User: The target is the archaeal 50S ribosomal protein L30e: MSESKSKMTLLNQNLRVLVKTGKIVMGEKNVLRNLRTGQVKLLILAGNMPAAKKAEVLHQVSLQNRKVEVFSYPGSSIDLGNQAGRPHMVSAIAVEQAGDSKILDVVKEFS

The starting binder is a nanobody: DVQLQASGGGSVQAGGSLRLSCVASQNISSFSLMGWYRQVPGSQRERVALISNDITVYAGSVEGRFTISRDNAKNSIYLQMNNLKPEDSAVYYCRALNGRDYWGQGTQVTVSS

The two are predicted to dock like this:
């Protein structure tokens, strides 16, 4: 589908800029710790995250005294890791600052 | 505050063309994305086309027939709609996003068979 390809192109372009210029935390364990102590604005979850883990993450988000946006990335943890420039899977990314990326607005459009 | 004014709607027979315009009250280079949406009574508003970072995204039902474009000098985006079909009949809205969500007033497009 041409629309799905264009959507993924826009998301991935902004993810690459986010990783280069933003303030982020990668990895499920690090993200959960960062939610408790950090200033997360957006949480990006791999599309293949198991339901039980997603529920745990959403529960931790609900405990925060501030609004944290949650976005399910349409690709797998392999795809997300590739866009983050990592040689391994990445199941979650916490965004504190978008840097030069437009990621905060782009995910709002596709939520 | 940002104001978006959409225009260019009207009535046309199937196979015809229309061009929608949306003029912003401020420099459109400041928006992360802009786009066109449409709604028929009783249905949810659906995305038709958007433009961001020179990347365009189209709904499958309009791809190849509709073209979104941007003119920064005129603070405007456009939707060129070719080979119109009765199912394209709807109220068309323009949208802009820069952390905040802005919507224009709708413009009616009616395509008769």
């Amino acid at each position: 589908m041409s629309e799905s390809k264009s959507k993924m192109t826009l998301l991935n372009q902004n993810l690459r800029v986010l990783v280069k210029t933003g303030k982020i935390v990668m990895g499920e364990k690090n993200v959960l710790r960062n939610l408790r102590t950090g200033q997360v604005k957006l949480l990006i979850l791999a599309g293949n995250m198991p339901a039980a883990k997603k529920a745990e993450v959403l529960h931790q988000v609900s405990l925060q005294n501030r609004k944290v946006e949650v976005f399910s990335y349409p690709g797998s943890s392999i795809d997300l890791g590739n866009q983050a420039g990592r040689p391994h899977m990445v199941s979650a990314i916490a965004v504190e600052q978008a840097g030069d990326s437009k990621i905060l607005d782009v995910v709002k459009e596709f939520s | 505050d940002v104001q978006l004014q959409a225009s260019g709607g009207g009535s046309v027979q199937a196979g015809g063309s229309l061009r929608l315009s949306c003029v912003a009250s401020q420099n459109i280079s400041s928006f992360s994305l802009m786009g066109w949406y449409r709604q028929v009574p009783g249905s949810q508003r659906e995305r038709v086309a958007l433009i961001s970072n020179d990347i365009t995204v189209y709904a499958g039902s309009v791809e190849g027939r509709f073209t979104i474009s941007r003119d920064n000098a005129k603070n405007s985006i456009y939707l060129q709609m070719n080979n119109l079909k009765p199912e394209d009949s709807a109220v068309y809205y323009c949208r802009a996003l820069n952390g905040r969500d802005y919507w224009g007033q709708g413009t009616q497009v009616t395509v008769s068979s």

Where does it sit?

Expert: It lies against two helical stretches of the target, around E3 to Q13 and K102 to F110, using all three CDRs and some framework residues. Every structure and outcome here is a model's prediction, with no assay behind it. Numbering runs sequentially along each chain. Each variant mutates the template, meaning the best binder so far.

User: If the L50I, S52V, I55V, N98L variant were made, would it lose grip on the target?

Expert: Yes, its predicted grip loosens. In CDR2, V52 and V55 still meet the target's L10, but the shorter V55 gives up T9, and I50 keeps E109 while losing F110. In CDR3, L98 makes no lasting contact, and G99 loses its backbone hydrogen bond to the target's D105. These losses probably add up.

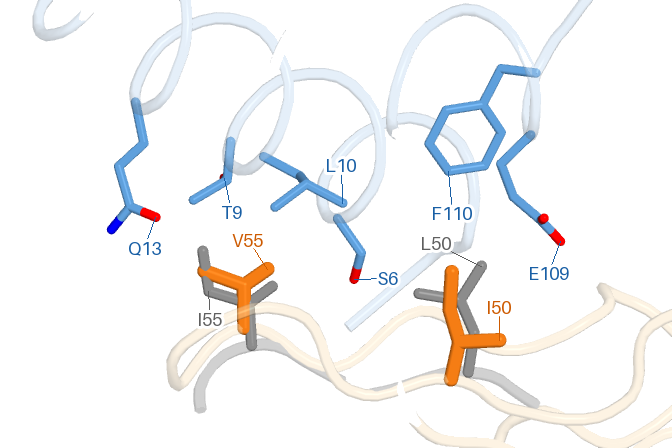
I55V and L50I near the target's T9, L10, E109 and F110, with old side chains gray, new ones orange and target residues blue. Throughout, dashed lines are the polar contacts of just the one model drawn; the text follows the consensus of the predictions, so the two can differ.

User: I need a binder at least as good as the template. Does S32F, L33Y, A59F, L97R clear that bar?

Expert: No, it is predicted to fall far short, with no reliable placement on the target. In the template, CDR1's S32 hydrogen-bonds to the target's D105, which phenylalanine's side chain cannot do. But L33 against E109, L97 against D105 and the peripheral A59 also change, so the cause is unclear.

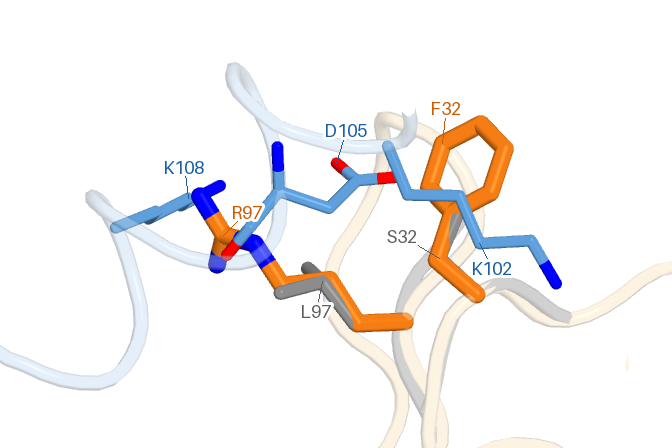
S32F and L97R laid onto the template's pose, near the target's K102 and D105.

User: State how L50F with V57T alters the interaction.

Expert: The predicted interaction is diminished. F50 trades the target's F110 for K7 while keeping E109, and T57 moves from S6 to E3 and K7. The binder's framework R47 also loses F110 and comes near the like-charged K7. Less hydrophobic contact and some repulsion may explain it.

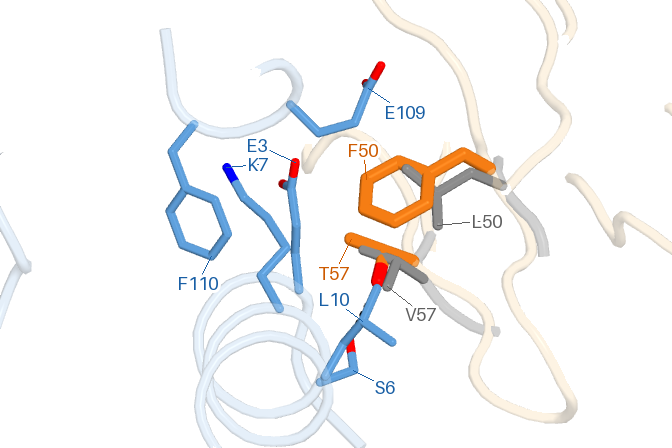
V57T and L50F near the target's E3, K7, E109 and F110.

User: Would you expect N53Q with I55L to loosen the hold?

Expert: Yes, the predicted hold loosens sharply, and no dependable pose emerges. The template's N53 hydrogen-bonds to the target's Q13, and I55 rests against T9 and L10. Both mutations preserve the chemistry, so length or branching may matter here.

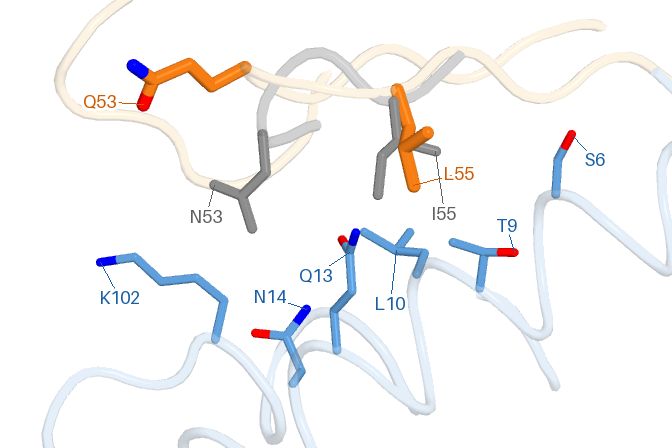
I55L and N53Q near the target's T9, L10, Q13 and K102.

User: Does F31I with G99A give better affinity than the template has?

Expert: No, predicted affinity is far poorer, and the pose is uncertain. F31 only grazes the target's K102, whereas G99 bonds to D105 through its backbone. Alanine may restrict a loop shape that glycine allows, though F31 could matter for its own loop.

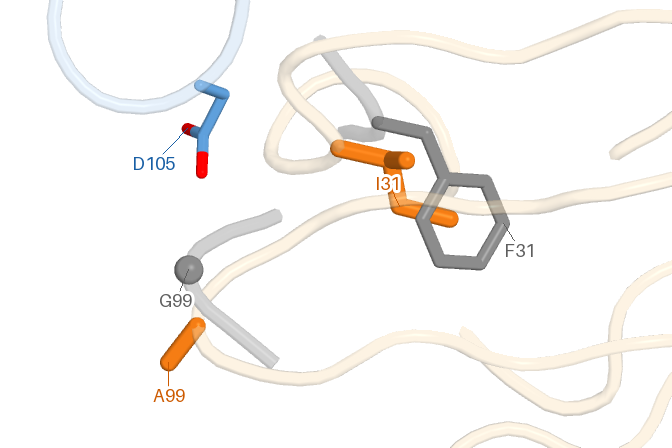
G99A and F31I, with the target's D105.

User: Will S32L with N53V let the binder engage more strongly?

Expert: No, much less strongly in the prediction, with no settled pose. The template's S32 and N53 flank the target's K102 and hydrogen-bond to D105 and Q13, respectively. Hydrocarbon side chains cannot make those bonds, a plausible cost on this polar patch.

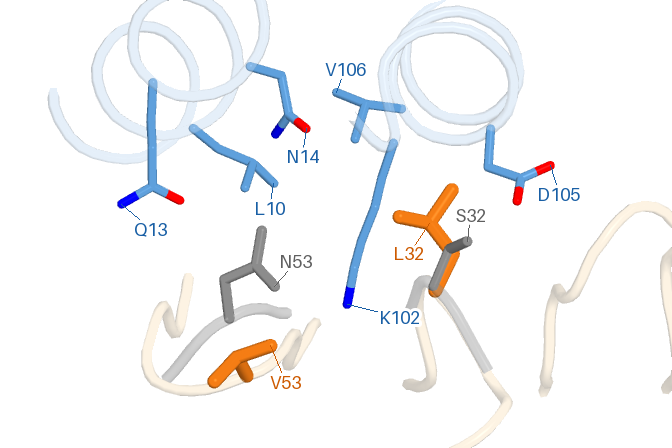
S32L and N53V laid onto the template's pose, near the target's Q13, K102 and D105.

User: Would an L97P, N98E variant lose grip?

Expert: Yes, its modelled grip loosens, and it adopts a different pose. These CDR3 positions leave the target's D105: P97 meets the target's S62, and E98 its R66 and K67. Proline may reshape the loop, and glutamate may favor basic neighbors over aspartate.

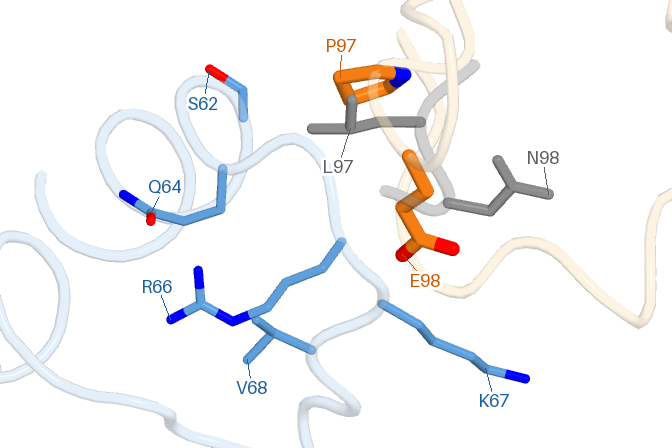
L97P and N98E near the target's S62, R66 and K67, with the old binder laid onto the new pose.

User: Does I55H with L97N at least match the template?

Expert: No, it falls well short in the prediction and cannot be placed reliably. The template's I55 covers the target's T9 and L10, and L97 lies against D105. Both become polar, which may sacrifice useful nonpolar contact.

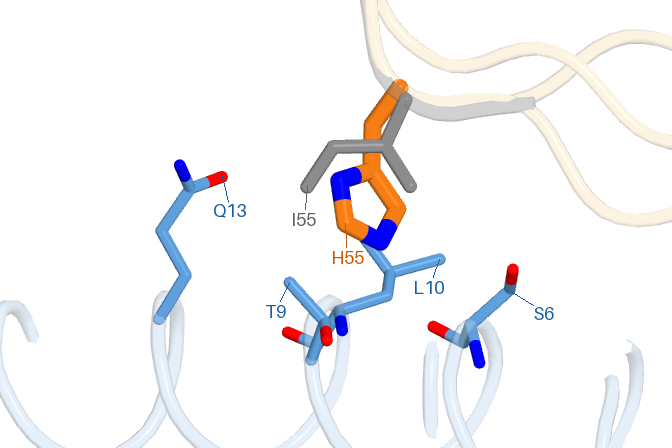
I55H laid onto the template's pose, near the target's T9 and L10.

User: How does L33I, T56I, Y58F, N98V alter the interaction?

Expert: The computed interaction is greatly diminished, with no trustworthy pose. L33 sits against the target's E109, while T56, Y58 and N98 merely brush S6, E3 and D105. Those contacts do not explain so large a drop.

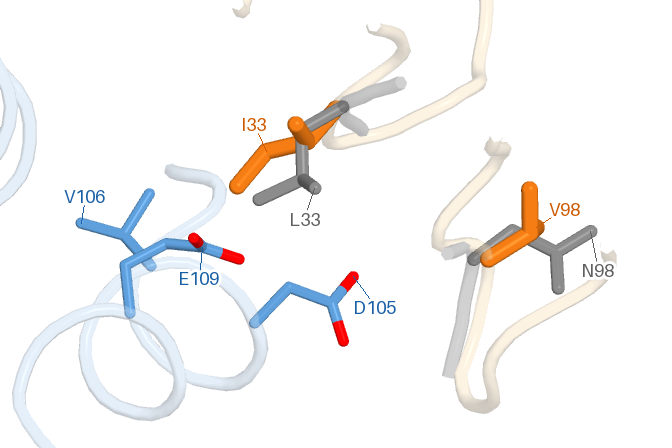
L33I and N98V near the target's D105, V106 and E109.

User: Would Y58R with R95S loosen the hold?

Expert: Yes, the modelled hold is far looser and the placement doubtful. Y58 is peripheral, but CDR3's R95 forms a salt bridge with the target's E109. Serine has neither the charge nor the reach, making it the likelier culprit.

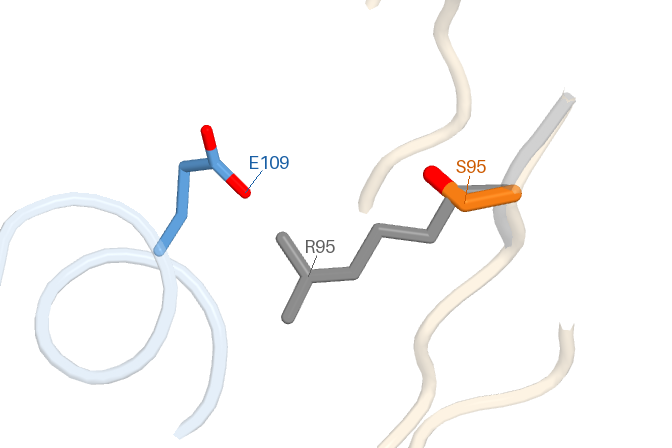
R95S laid onto the template's pose, near the target's E109.

User: Does N53D with V57F improve affinity?

Expert: No, computed affinity is much poorer, without a credible pose. The template's N53 contacts the target's Q13 and K102, and V57 lies against S6. One mutation adds charge and the other a bulky ring, and this pair cannot separate their effects.

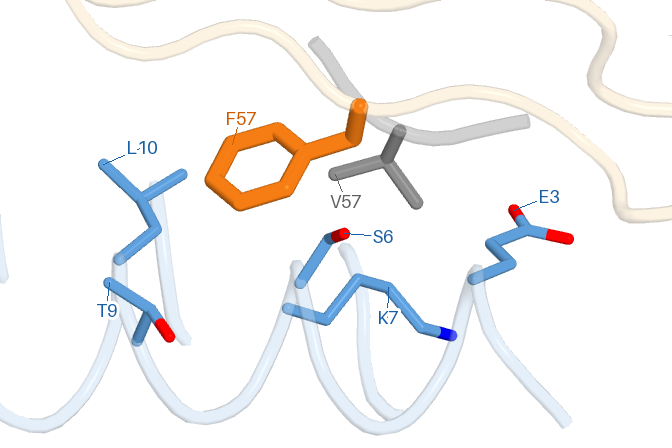
V57F near the target's S6, K7 and L10.

User: Will L50Y, S52N, I55G, R95M engage the target more strongly?

Expert: No, it is predicted to engage far less strongly, and its position is unresolved. Methionine cannot keep R95's salt bridge to the target's E109, and glycine removes the side chain covering T9 and L10. L50's fit against F110 and S52's against L10 may suffer too.

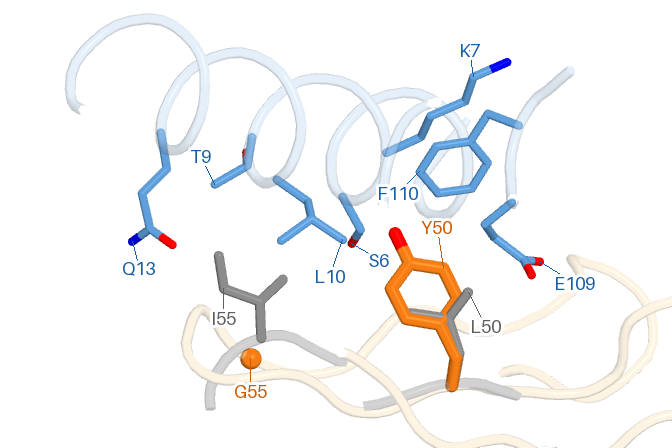
L50Y and I55G laid onto the template's pose, near the target's T9, L10, E109 and F110.

User: If V57I with L97V were made, would it lose grip?

Expert: No, its predicted grip tightens, and it becomes the template. Where V57 meets the target's S6, I57 also reaches E3, K7 and F110. V97 keeps the contact with D105. Isoleucine's extra carbon plausibly fills spare room, although neither mutation is tested alone.

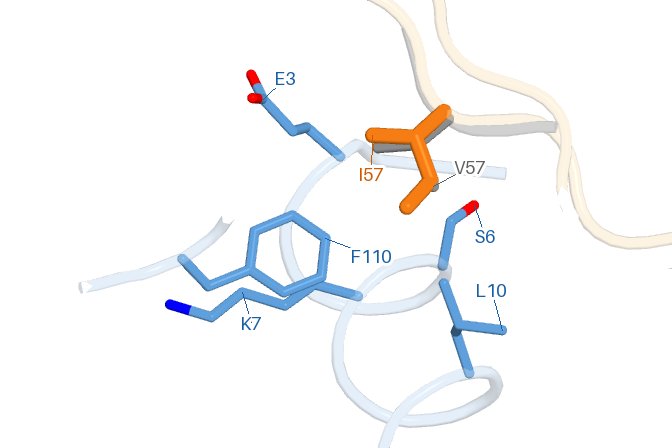
V57I near the target's E3, S6, K7 and F110.

User: I need to match that template. Does L33F with N53D clear the bar?

Expert: Yes, it is predicted to surpass it, and both mutations carry forward. L33 only skims the target in this template, whereas F33 lies against D105 and E109. D53 replaces hydrogen bonds to the target's Q13 and K102 with a salt bridge to K102. The binder's R47 gains close contact with E109, while I57 loses E3. In hindsight, V57F looks the likelier problem in the earlier N53D variant, though the template differs.

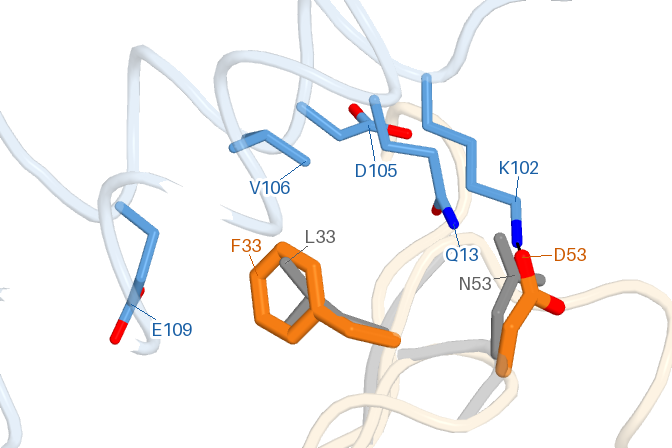
L33F and N53D near the target's Q13, K102, D105 and E109.

User: State how L50H with A59K alters the interaction.

Expert: The predicted interaction is severely diminished. H50 still meets the target's E109, and K59, like the alanine, hardly reaches E3. The binder's I57 regains E3, but its framework Y37 loses a hydrogen bond to E109, and R47 loses close contact with E109 and F110. Histidine may disturb these neighbors.

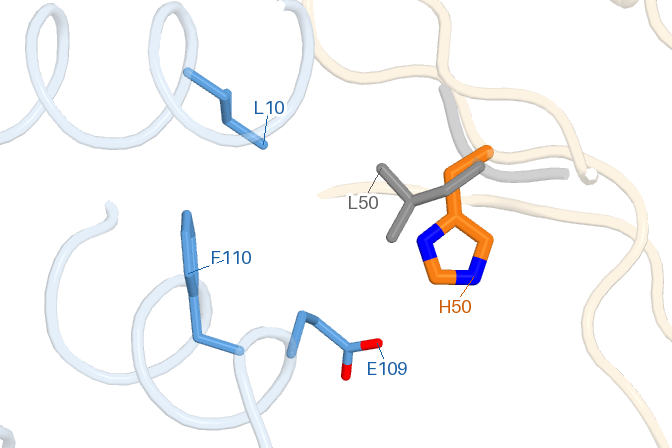
L50H near the target's L10, E109 and F110.

User: Would you expect F31V, S32N, I55L, G99R to loosen the hold?

Expert: Yes, the computed hold loosens greatly, leaving no convincing pose. The template's S32 and G99 both bond to the target's D105, I55 covers T9, L10 and Q13, and F31 grazes K102. Positions 31, 55 and 99 also change in earlier losing variants, but none is isolated.

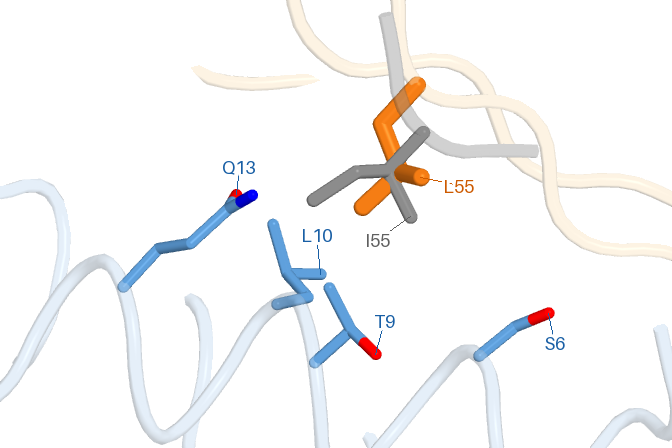
I55L near the target's T9, L10 and Q13.

User: Does S32D with G99Y give better affinity?

Expert: No, predicted affinity is far poorer, and the binder has no clear placement. Both original residues hydrogen-bond to the target's D105. Aspartate would bring a like charge beside it, and tyrosine may crowd or stiffen CDR3.

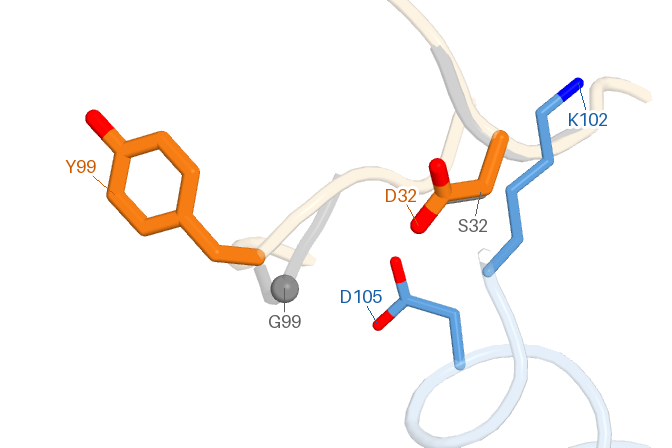
S32D and G99Y laid onto the template's pose, near the target's K102 and D105.

User: Will S32H, L50M, T56N, Y58N let the binder engage more strongly?

Expert: Yes, more strongly in the prediction, so this becomes the template. L50 now meets only the target's E109, while the flexible M50 also reaches F110, and the binder's Y37 settles against E109. H32 keeps serine's contact with K102 and hydrogen bond to D105, so a larger residue can fit there. N56 retains a backbone bond to S6, and N58 stays peripheral. Recovering F110 may help, but the credit is shared.

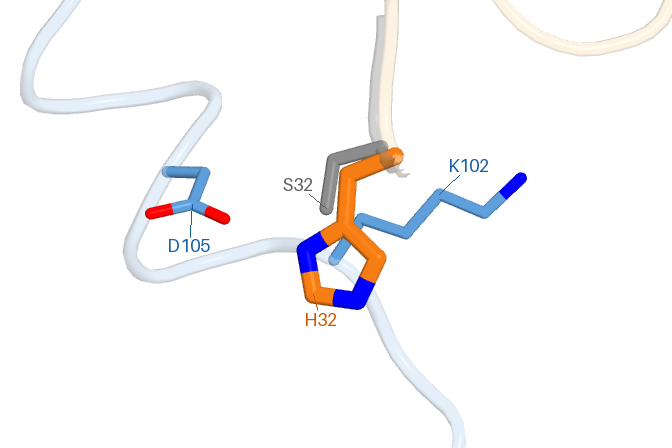
S32H near the target's K102 and D105.

User: Would an F33Y, I57T, N58S, R95Q variant lose grip?

Expert: Yes, its predicted grip loosens drastically, with no reliable pose. Glutamine lacks the charge for R95's salt bridge to the target's E109, and threonine shortens the side chain spanning S6, K7, L10 and F110. Y33 adds a hydroxyl near D105 and E109, while position 58 has little contact to lose.

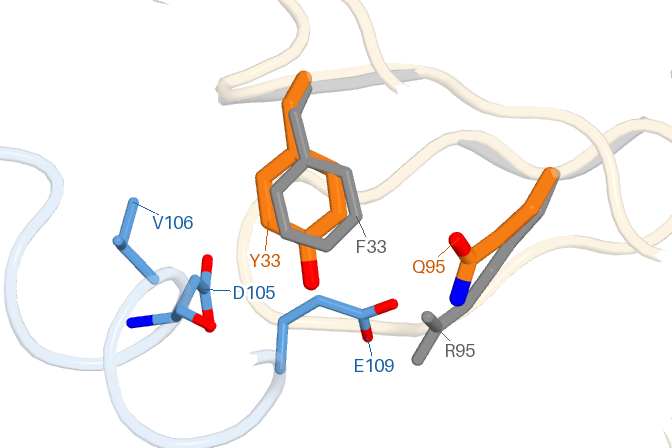
F33Y and R95Q laid onto the template's pose, near the target's D105 and E109.

User: Which design is best overall, and what does this target want?

Expert: The best carries S32H, L33F, L50M, N53D, T56N, V57I, Y58N and L97V. It has a confidently modelled interface and is predicted to bind far better than the start: DVQLQASGGGSVQAGGSLRLSCVASQNISSFHFMGWYRQVPGSQRERVAMISDDININAGSVEGRFTISRDNAKNSIYLQMNNLKPEDSAVYYCRAVNGRDYWGQGTQVTVSS

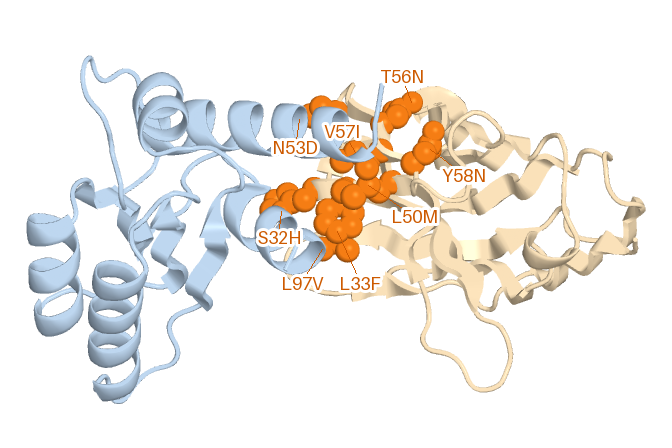
The whole final complex, target pale blue and binder pale orange, with side chains that differ from the start as orange spheres.

The predictions favor polar partners for the target's charges. Its E109 takes salt bridges from the binder's R47 and R95 and a hydrogen bond from Y37, and R47 also pairs with E3. Its K102 suits aspartate at 53. Its D105 takes hydrogen bonds from histidine or serine at 32 and the G99 backbone, with F33 and V97 alongside.

Around the target's L10 and F110, they favor aliphatic side chains: methionine at 50 and isoleucine at 55 and 57, with a small serine at 52. The binder's N56 and G60 add backbone bonds to the target's S6 and E3.

They disfavor replacing R95, G99 or I55, putting rings at 50, using threonine or phenylalanine at 57, and placing hydrophobic or acidic residues at 32. Since every variant combines mutations, these preferences remain inferences.